Student: The target is a DUF2795 domain-containing protein from Micromonosporaceae: MDTVTRSELVDHIEFAFATGAVTKADLLAAAAASNARPQVVVAVQQLPDQTFATVRDLWRHLADMPIGG

The starting nanobody, numbered sequentially, is: QVQLQESGGGLVQAGGSLRLSCTTSGFIFRLHAMSWFRQAPGEEREFVGAISLKYGITDYADSVKGRFTISRDNAKNTFYLQMNSLKTEDTAVYYCAAFLRYPTDNTEEVDYWGQGTQVTVSS

In silico complex, binder last:
Amino acid sequence: MDTVTRSELVDHIEFAFATGAVTKADLLAAAAASNARPQVVVAVQQLPDQTFATVRDLWRHLADMPIGG
Amino acid sequence: QVQLQESGGGLVQAGGSLRLSCTTSGFIFRLHAMSWFRQAPGEEREFVGAISLKYGITDYADSVKGRFTISRDNAKNTFYLQMNSLKTEDTAVYYCAAFLRYPTDNTEEVDYWGQGTQVTVSS
């Protein structure tokens, strides 16, 4: 499957939020640490340079990303 | 396949505390997150908070942050909403909700709902 889903994204980066709000750089580091596919890294790179409080804050920036299964 | 049952609602004075329980059963090992929503009369159901099951990461609506706490007891398959410093505007039916994939504040994306428990905060 070449399409990145919200479920796949969460699987690779959710743990970054364990200590609180995170930056885009923190999410990129989490994707790398979990060995995410390049497509997942590209999706994270598309996020704005801001602090994200929770996973819920990501979805407005990833409106075209399918939910997944 | 997953059943959710809330309990612990009731009448409480403003400034008081109340703990709600959500007992889960069925194929609960497939759940990603548990959350609480609430609905006041004449209003839409709104997100209160969530806990991710793998990492225990909690998330709260701004209106309840610092006053409400979500926790779990894995041995009892039970999730709790501890509500402190209650206000009359917290009066609502509280719903336990479960997610297979990830938590959202979009009620359309909830996979399982409980039946609800009434919380009434009097002045």

Tutor: All structures and outcomes here come from computational prediction, so real binding may differ.

Student: What do the binder replacements S52R, I57V and E109R do in the first round?

Tutor: Predicted affinity falls, so the starting design stays. Binder Ile57 originally rests against target Glu14, Phe17 and Ala18, while Ser52 and Glu109 only graze the target. The variant cannot be placed reliably, so its contacts offer no explanation.

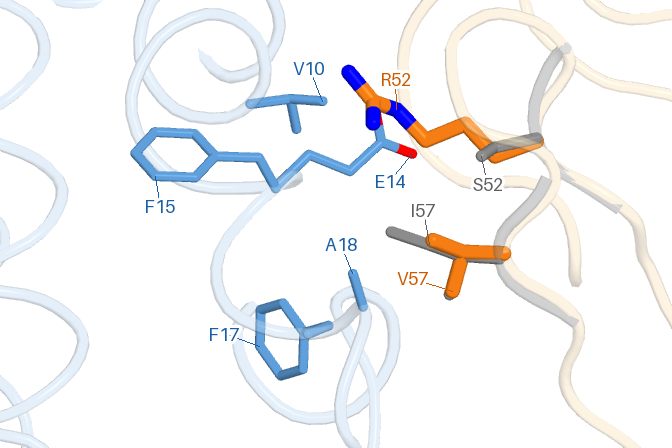
I57V and S52R overlaid on the earlier pose near target Glu14 and Phe17, with old side chains gray, new ones orange and target residues blue. Each close-up shows one of several predicted models, with close polar atoms joined by dashes; the description keeps to bonds found in a majority of the models.

Student: How about D59S, Y102S and T104F?

Tutor: They are predicted to be deleterious, and the pose becomes uncertain. Serines probably cannot replace binder Asp59's salt bridge to target Arg56, or binder Tyr102's packing against target Arg6, Val10, Trp59 and Ile67.

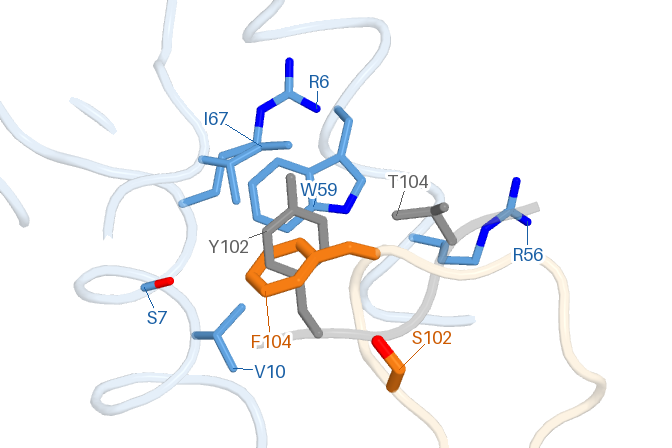
T104F and Y102S near target Arg6, Arg56 and Trp59.

Student: And S52F, D59E and R101K?

Tutor: The modelled interaction gets weaker, with no dependable pose. Charges are preserved, so shape may matter: lysine, for example, might not reproduce binder Arg101's hydrogen bond to the target's Gly68 backbone.

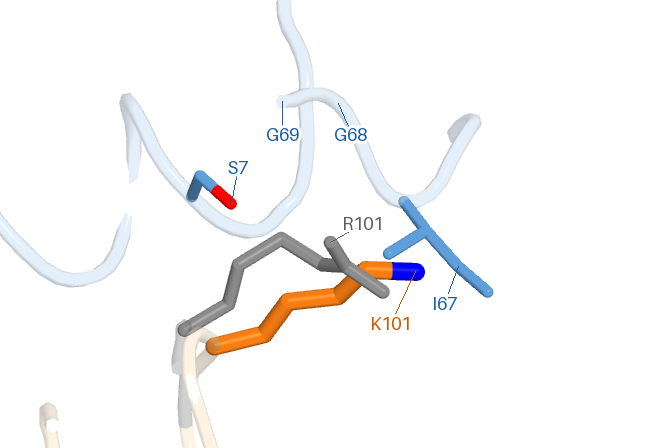
R101K overlaid on the earlier pose near target Ile67, Gly68 and Gly69.

Student: What happens with R101Y, Y102I and T104S in CDR3?

Tutor: Predicted affinity rises, making this the best design so far. Binder Tyr101 loses that hydrogen bond but still lies against target Ile67 and Gly69, and Ile102 keeps target Arg6, Trp59 and Ile67. Binder Pro103 now meets target Val55 and Arg56, and its backbone bonds to target Trp59, suggesting a better-seated loop.

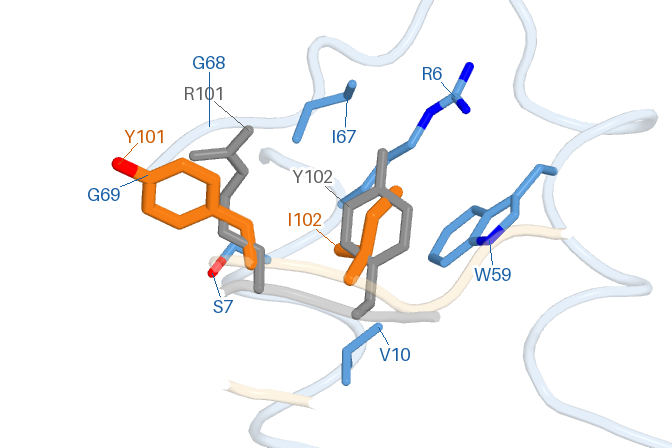
Y102I and R101Y near target Arg6, Trp59 and Ile67.

Student: Building on that, what do H32K, Y101T and D105Q give?

Tutor: A much weaker modelled interaction, with no trustworthy placement. Binder His32 had a hydrogen bond to target Glu14, and binder Asp105 a salt bridge to target Arg56, which neutral glutamine cannot form. Disturbing either, or removing Tyr101's ring, could contribute.

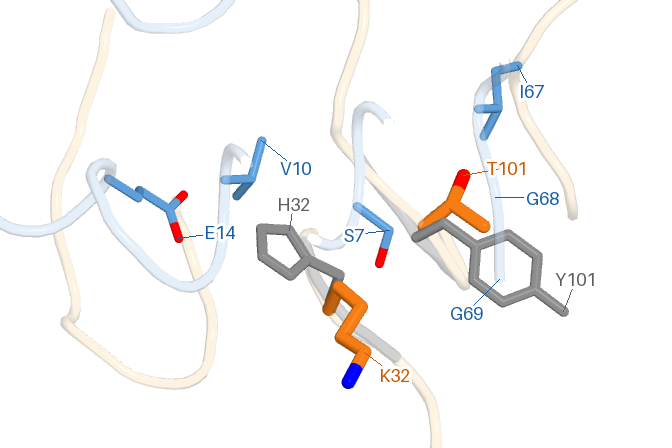
Y101T and H32K overlaid on the earlier pose near target Glu14 and Ile67.

Student: What about S52F, D59K and E109D?

Tutor: Predicted affinity falls sharply. The pose is unresolved, but binder Lys59 would put a positive charge where aspartate paired with target Arg56, so repulsion is plausible.

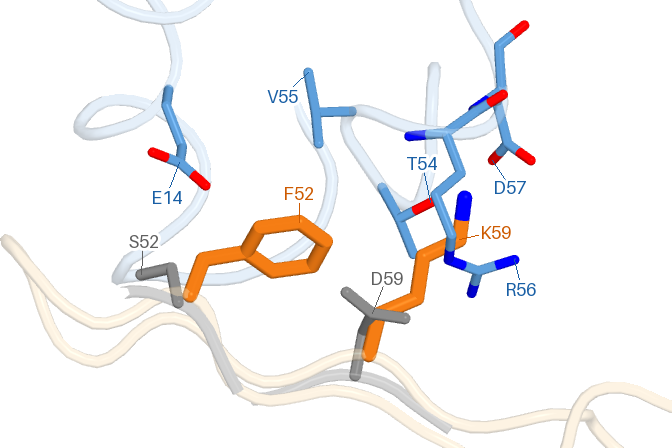
D59K and S52F overlaid on the earlier pose near target Glu14 and Arg56.

Student: How do Y55V, I57N and E109A fare?

Tutor: This round is predicted to be deleterious. Binder Val55 still reaches target Phe15, but polar Asn57 only brushes target Phe17 and Ala18, and Ala109 lets go of target Ile67. The lost packing seems to outweigh a new hydrogen bond from binder Ser52 to target Glu14.

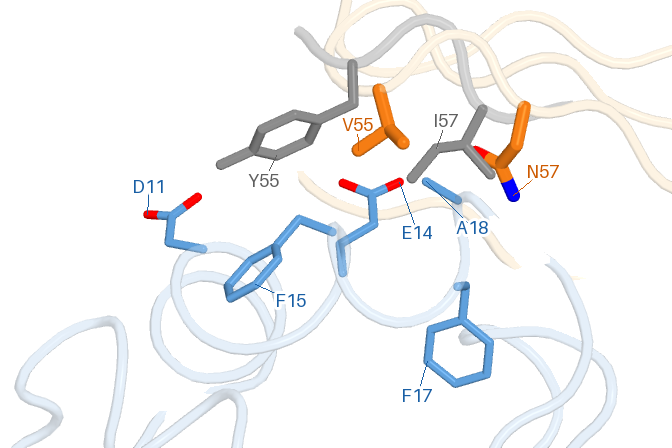
I57N and Y55V near target Phe15, Phe17 and Ala18.

Student: And H32L, Y101M and I102Y?

Tutor: The modelled interaction weakens. Binder Met101 keeps tyrosine's contacts, and Tyr102 and Ser52 gain hydrogen bonds to target Arg6 and Glu14, respectively. Nonpolar Leu32, however, loses histidine's bond to that glutamate, which may be part of the cost.

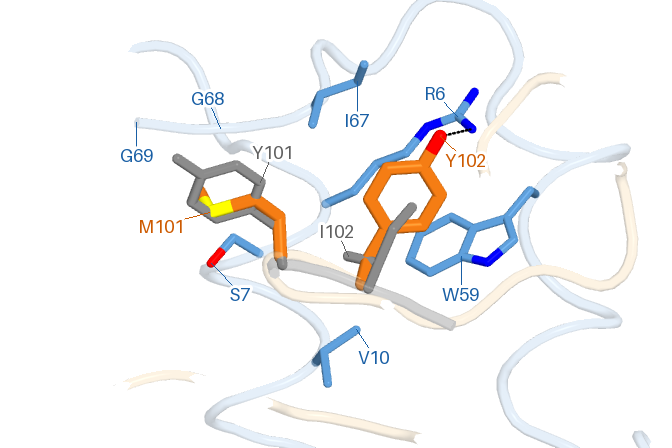
I102Y and Y101M near target Arg6, Trp59 and Ile67.

Student: What comes of L100K and P103Y?

Tutor: Predicted affinity rises greatly, and this becomes the best design so far. Binder Tyr103 retains contact with target Arg56 and the backbone bond to target Trp59, while Lys100, like leucine, makes no lasting contact. Binder Ser52 and Asp59 gain hydrogen bonds to target Glu14 and Thr54, respectively, though binder His32 loses its own. The benefit may be indirect, through loop shape.

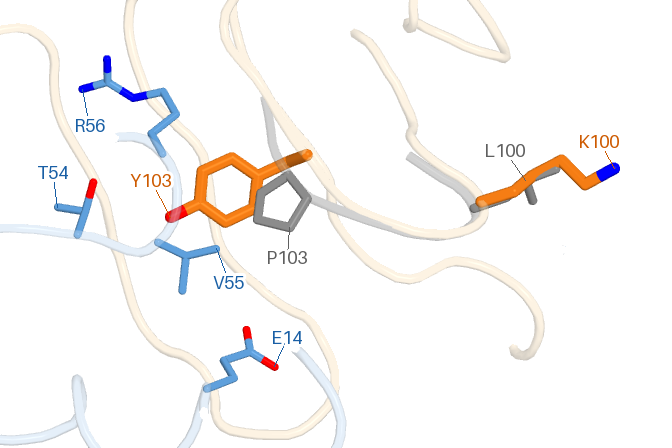
P103Y and L100K near target Glu14, Val55 and Arg56.

Student: From there, what do Y55F, I57L and D105I do?

Tutor: They are predicted to be strongly deleterious. Binder Phe55 and Leu57 keep their predecessors' contacts, but Ile105 touches target Arg56 without a salt bridge, and binder Tyr103 loses its backbone bond to target Trp59. Those polar losses are the likeliest cause.

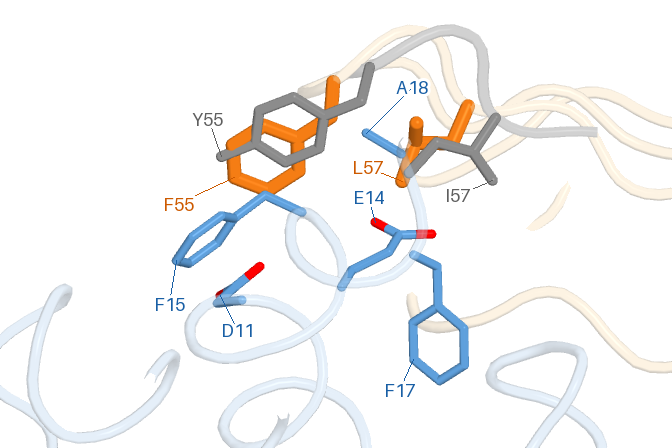
I57L and Y55F near target Glu14, Phe15 and Phe17.

Student: What about K54R, F99G and I102Y?

Tutor: The modelled interaction gets much weaker. Binder Ile102 fits against target Arg6, Ser7, Val10 and Trp59, whereas tyrosine keeps only the Val10 packing, with a backbone bond to Trp59. Binder positions 54 and 99 make no stable target contact, although glycine might loosen CDR3.

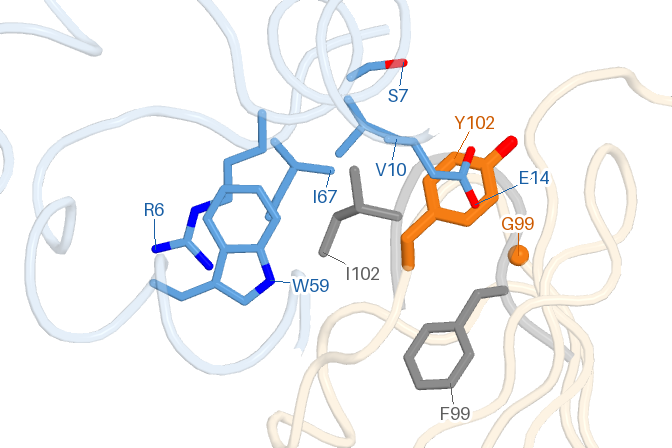
I102Y and F99G near target Arg6, Val10 and Trp59.

Student: Suppose Y101R and I102Y restore the starting residues there?

Tutor: Predicted affinity falls steeply. Binder Arg101 bonds to the target's Gly68 backbone and Tyr102 to target Arg6, while binder Tyr55 and Glu109 lose their packing with target Glu14 and Ile67, respectively. These mixed changes do not readily explain so large a drop.

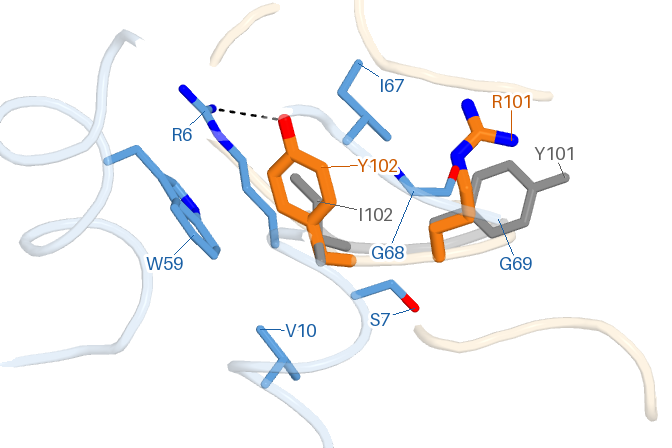
I102Y and Y101R near target Arg6, Ile67 and Gly68.

Student: How do Y101F and S104G turn out?

Tutor: The pair is predicted to be highly deleterious. Binder Phe101 still lies along target Ile67 and Gly69, and position 104 hardly reaches the target either way, so contacts leave this unexplained. The missing hydroxyls or glycine's flexibility could matter.

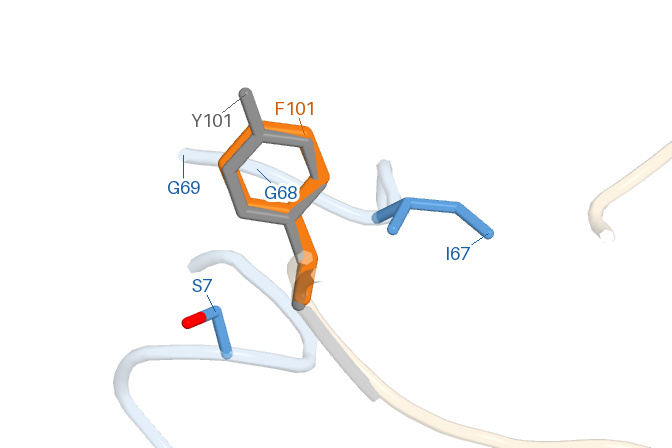
Y101F near target Ile67, Gly68 and Gly69.

Student: And I57F, D59Q and E109Y?

Tutor: The modelled interaction is far weaker, and no reliable pose emerges. Binder Gln59 lacks the charge to pair with target Arg56, and the two new rings may be hard to accommodate.

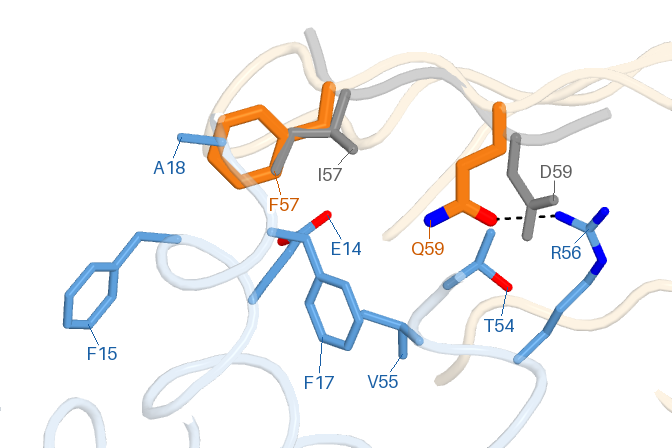
I57F and D59Q near target Phe17, Thr54 and Arg56.

Student: What do Y55F, D59N and Y103F give?

Tutor: A large fall in predicted affinity, with the placement in doubt. Asparagine keeps binder Asp59's size but cannot form its salt bridge to target Arg56. Both tyrosines also lose hydroxyls, so the causes cannot be separated.

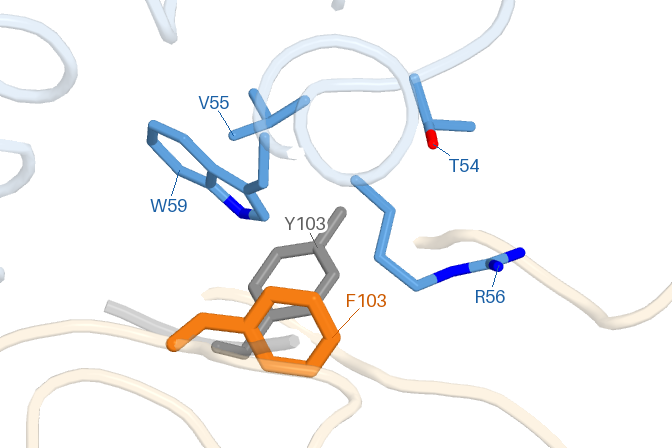
Y103F overlaid on the earlier pose near target Arg56 and Trp59.

Student: How about M34I, I57V and T58K?

Tutor: They are predicted to be beneficial and carry forward into the best design so far. Binder Val57 covers target Glu14, Phe17 and Ala18 as isoleucine did, while Ile34 and Lys58 have no persistent target contact. Binder His32 regains its bond to target Glu14 and meets target Val10, and binder Tyr55 bonds to the target's Asp11 backbone, perhaps because the loops settle differently.

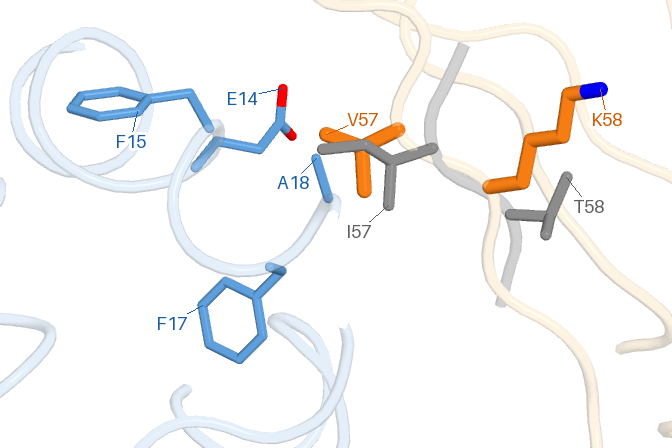
I57V and T58K near target Glu14, Phe17 and Ala18.

Student: What do Y101R and I102Y do on this background?

Tutor: Predicted affinity again falls sharply. Binder Arg101 keeps target Ile67 but loses Gly68 and Gly69, and binder Tyr102 bonds to target Arg6 but leaves target Val10. Close fit may count for more here than an added hydrogen bond.

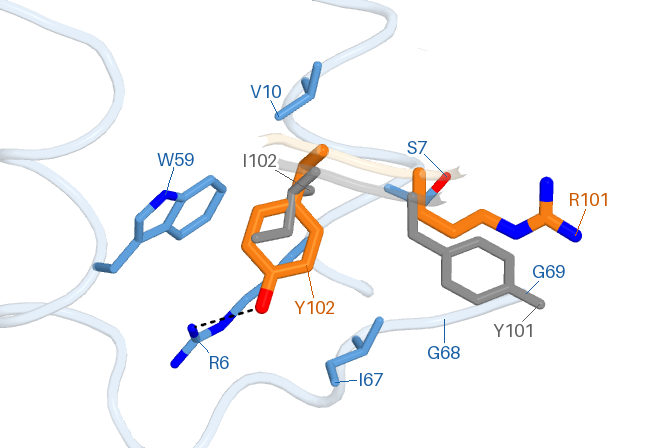
I102Y and Y101R near target Arg6, Val10 and Ile67.

Student: And Y55F, Y101L and E109P?

Tutor: The modelled interaction weakens greatly, leaving no credible pose. Binder Phe55 lacks the hydroxyl for bonding to target Asp11, Leu101 offers no flat ring to target Gly68 and Gly69, and Pro109 may distort CDR3.

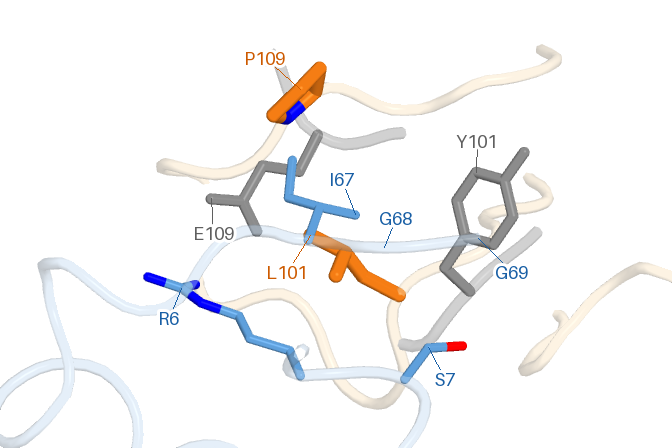
Y101L and E109P overlaid on the earlier pose near target Ile67, Gly68 and Gly69.

Student: Which design is best overall?

Tutor: The one combining M34I, I57V, T58K, L100K, R101Y, Y102I, P103Y and T104S, with predicted affinity far above the start and a confidently modelled interface: QVQLQESGGGLVQAGGSLRLSCTTSGFIFRLHAISWFRQAPGEEREFVGAISLKYGVKDYADSVKGRFTISRDNAKNTFYLQMNSLKTEDTAVYYCAAFKYIYSDNTEEVDYWGQGTQVTVSS

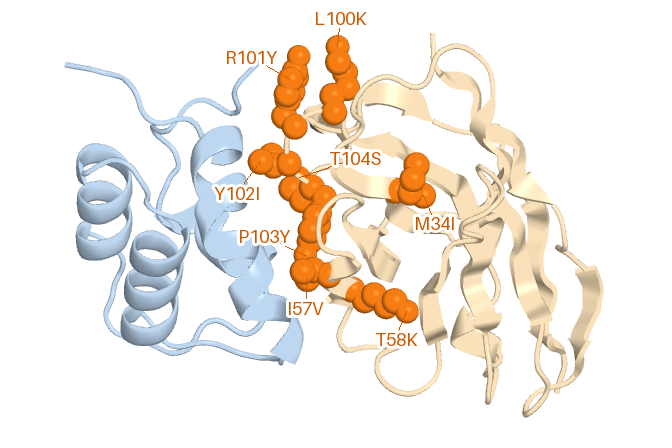
The final complex, with the target pale blue, the binder pale orange and side chains changed from the start as orange spheres.

Student: What does this target want from a binder?

Tutor: The predictions favor aspartates at binder positions 59 and 105, both pairing with target Arg56, which binder Phe47 and Tyr103 also contact. They favor Tyr101 along target Ile67 to Gly69, aliphatic Ile102 against target Arg6, Val10 and Trp59, and a backbone at 103 placed to bond with that tryptophan. Binder His32 and Ser52 supply hydrogen bonds to target Glu14, Tyr55 bonds to target Asp11 and rests on target Phe15, and valine or isoleucine at 57 suits target Phe17 and Ala18.

Since replacements always come in groups, these preferences are inferences. The predictions argue against replacing either aspartate, making position 57 polar, putting glycine at 99 or 104, or exchanging Tyr101 and Ile102 just to add hydrogen bonds.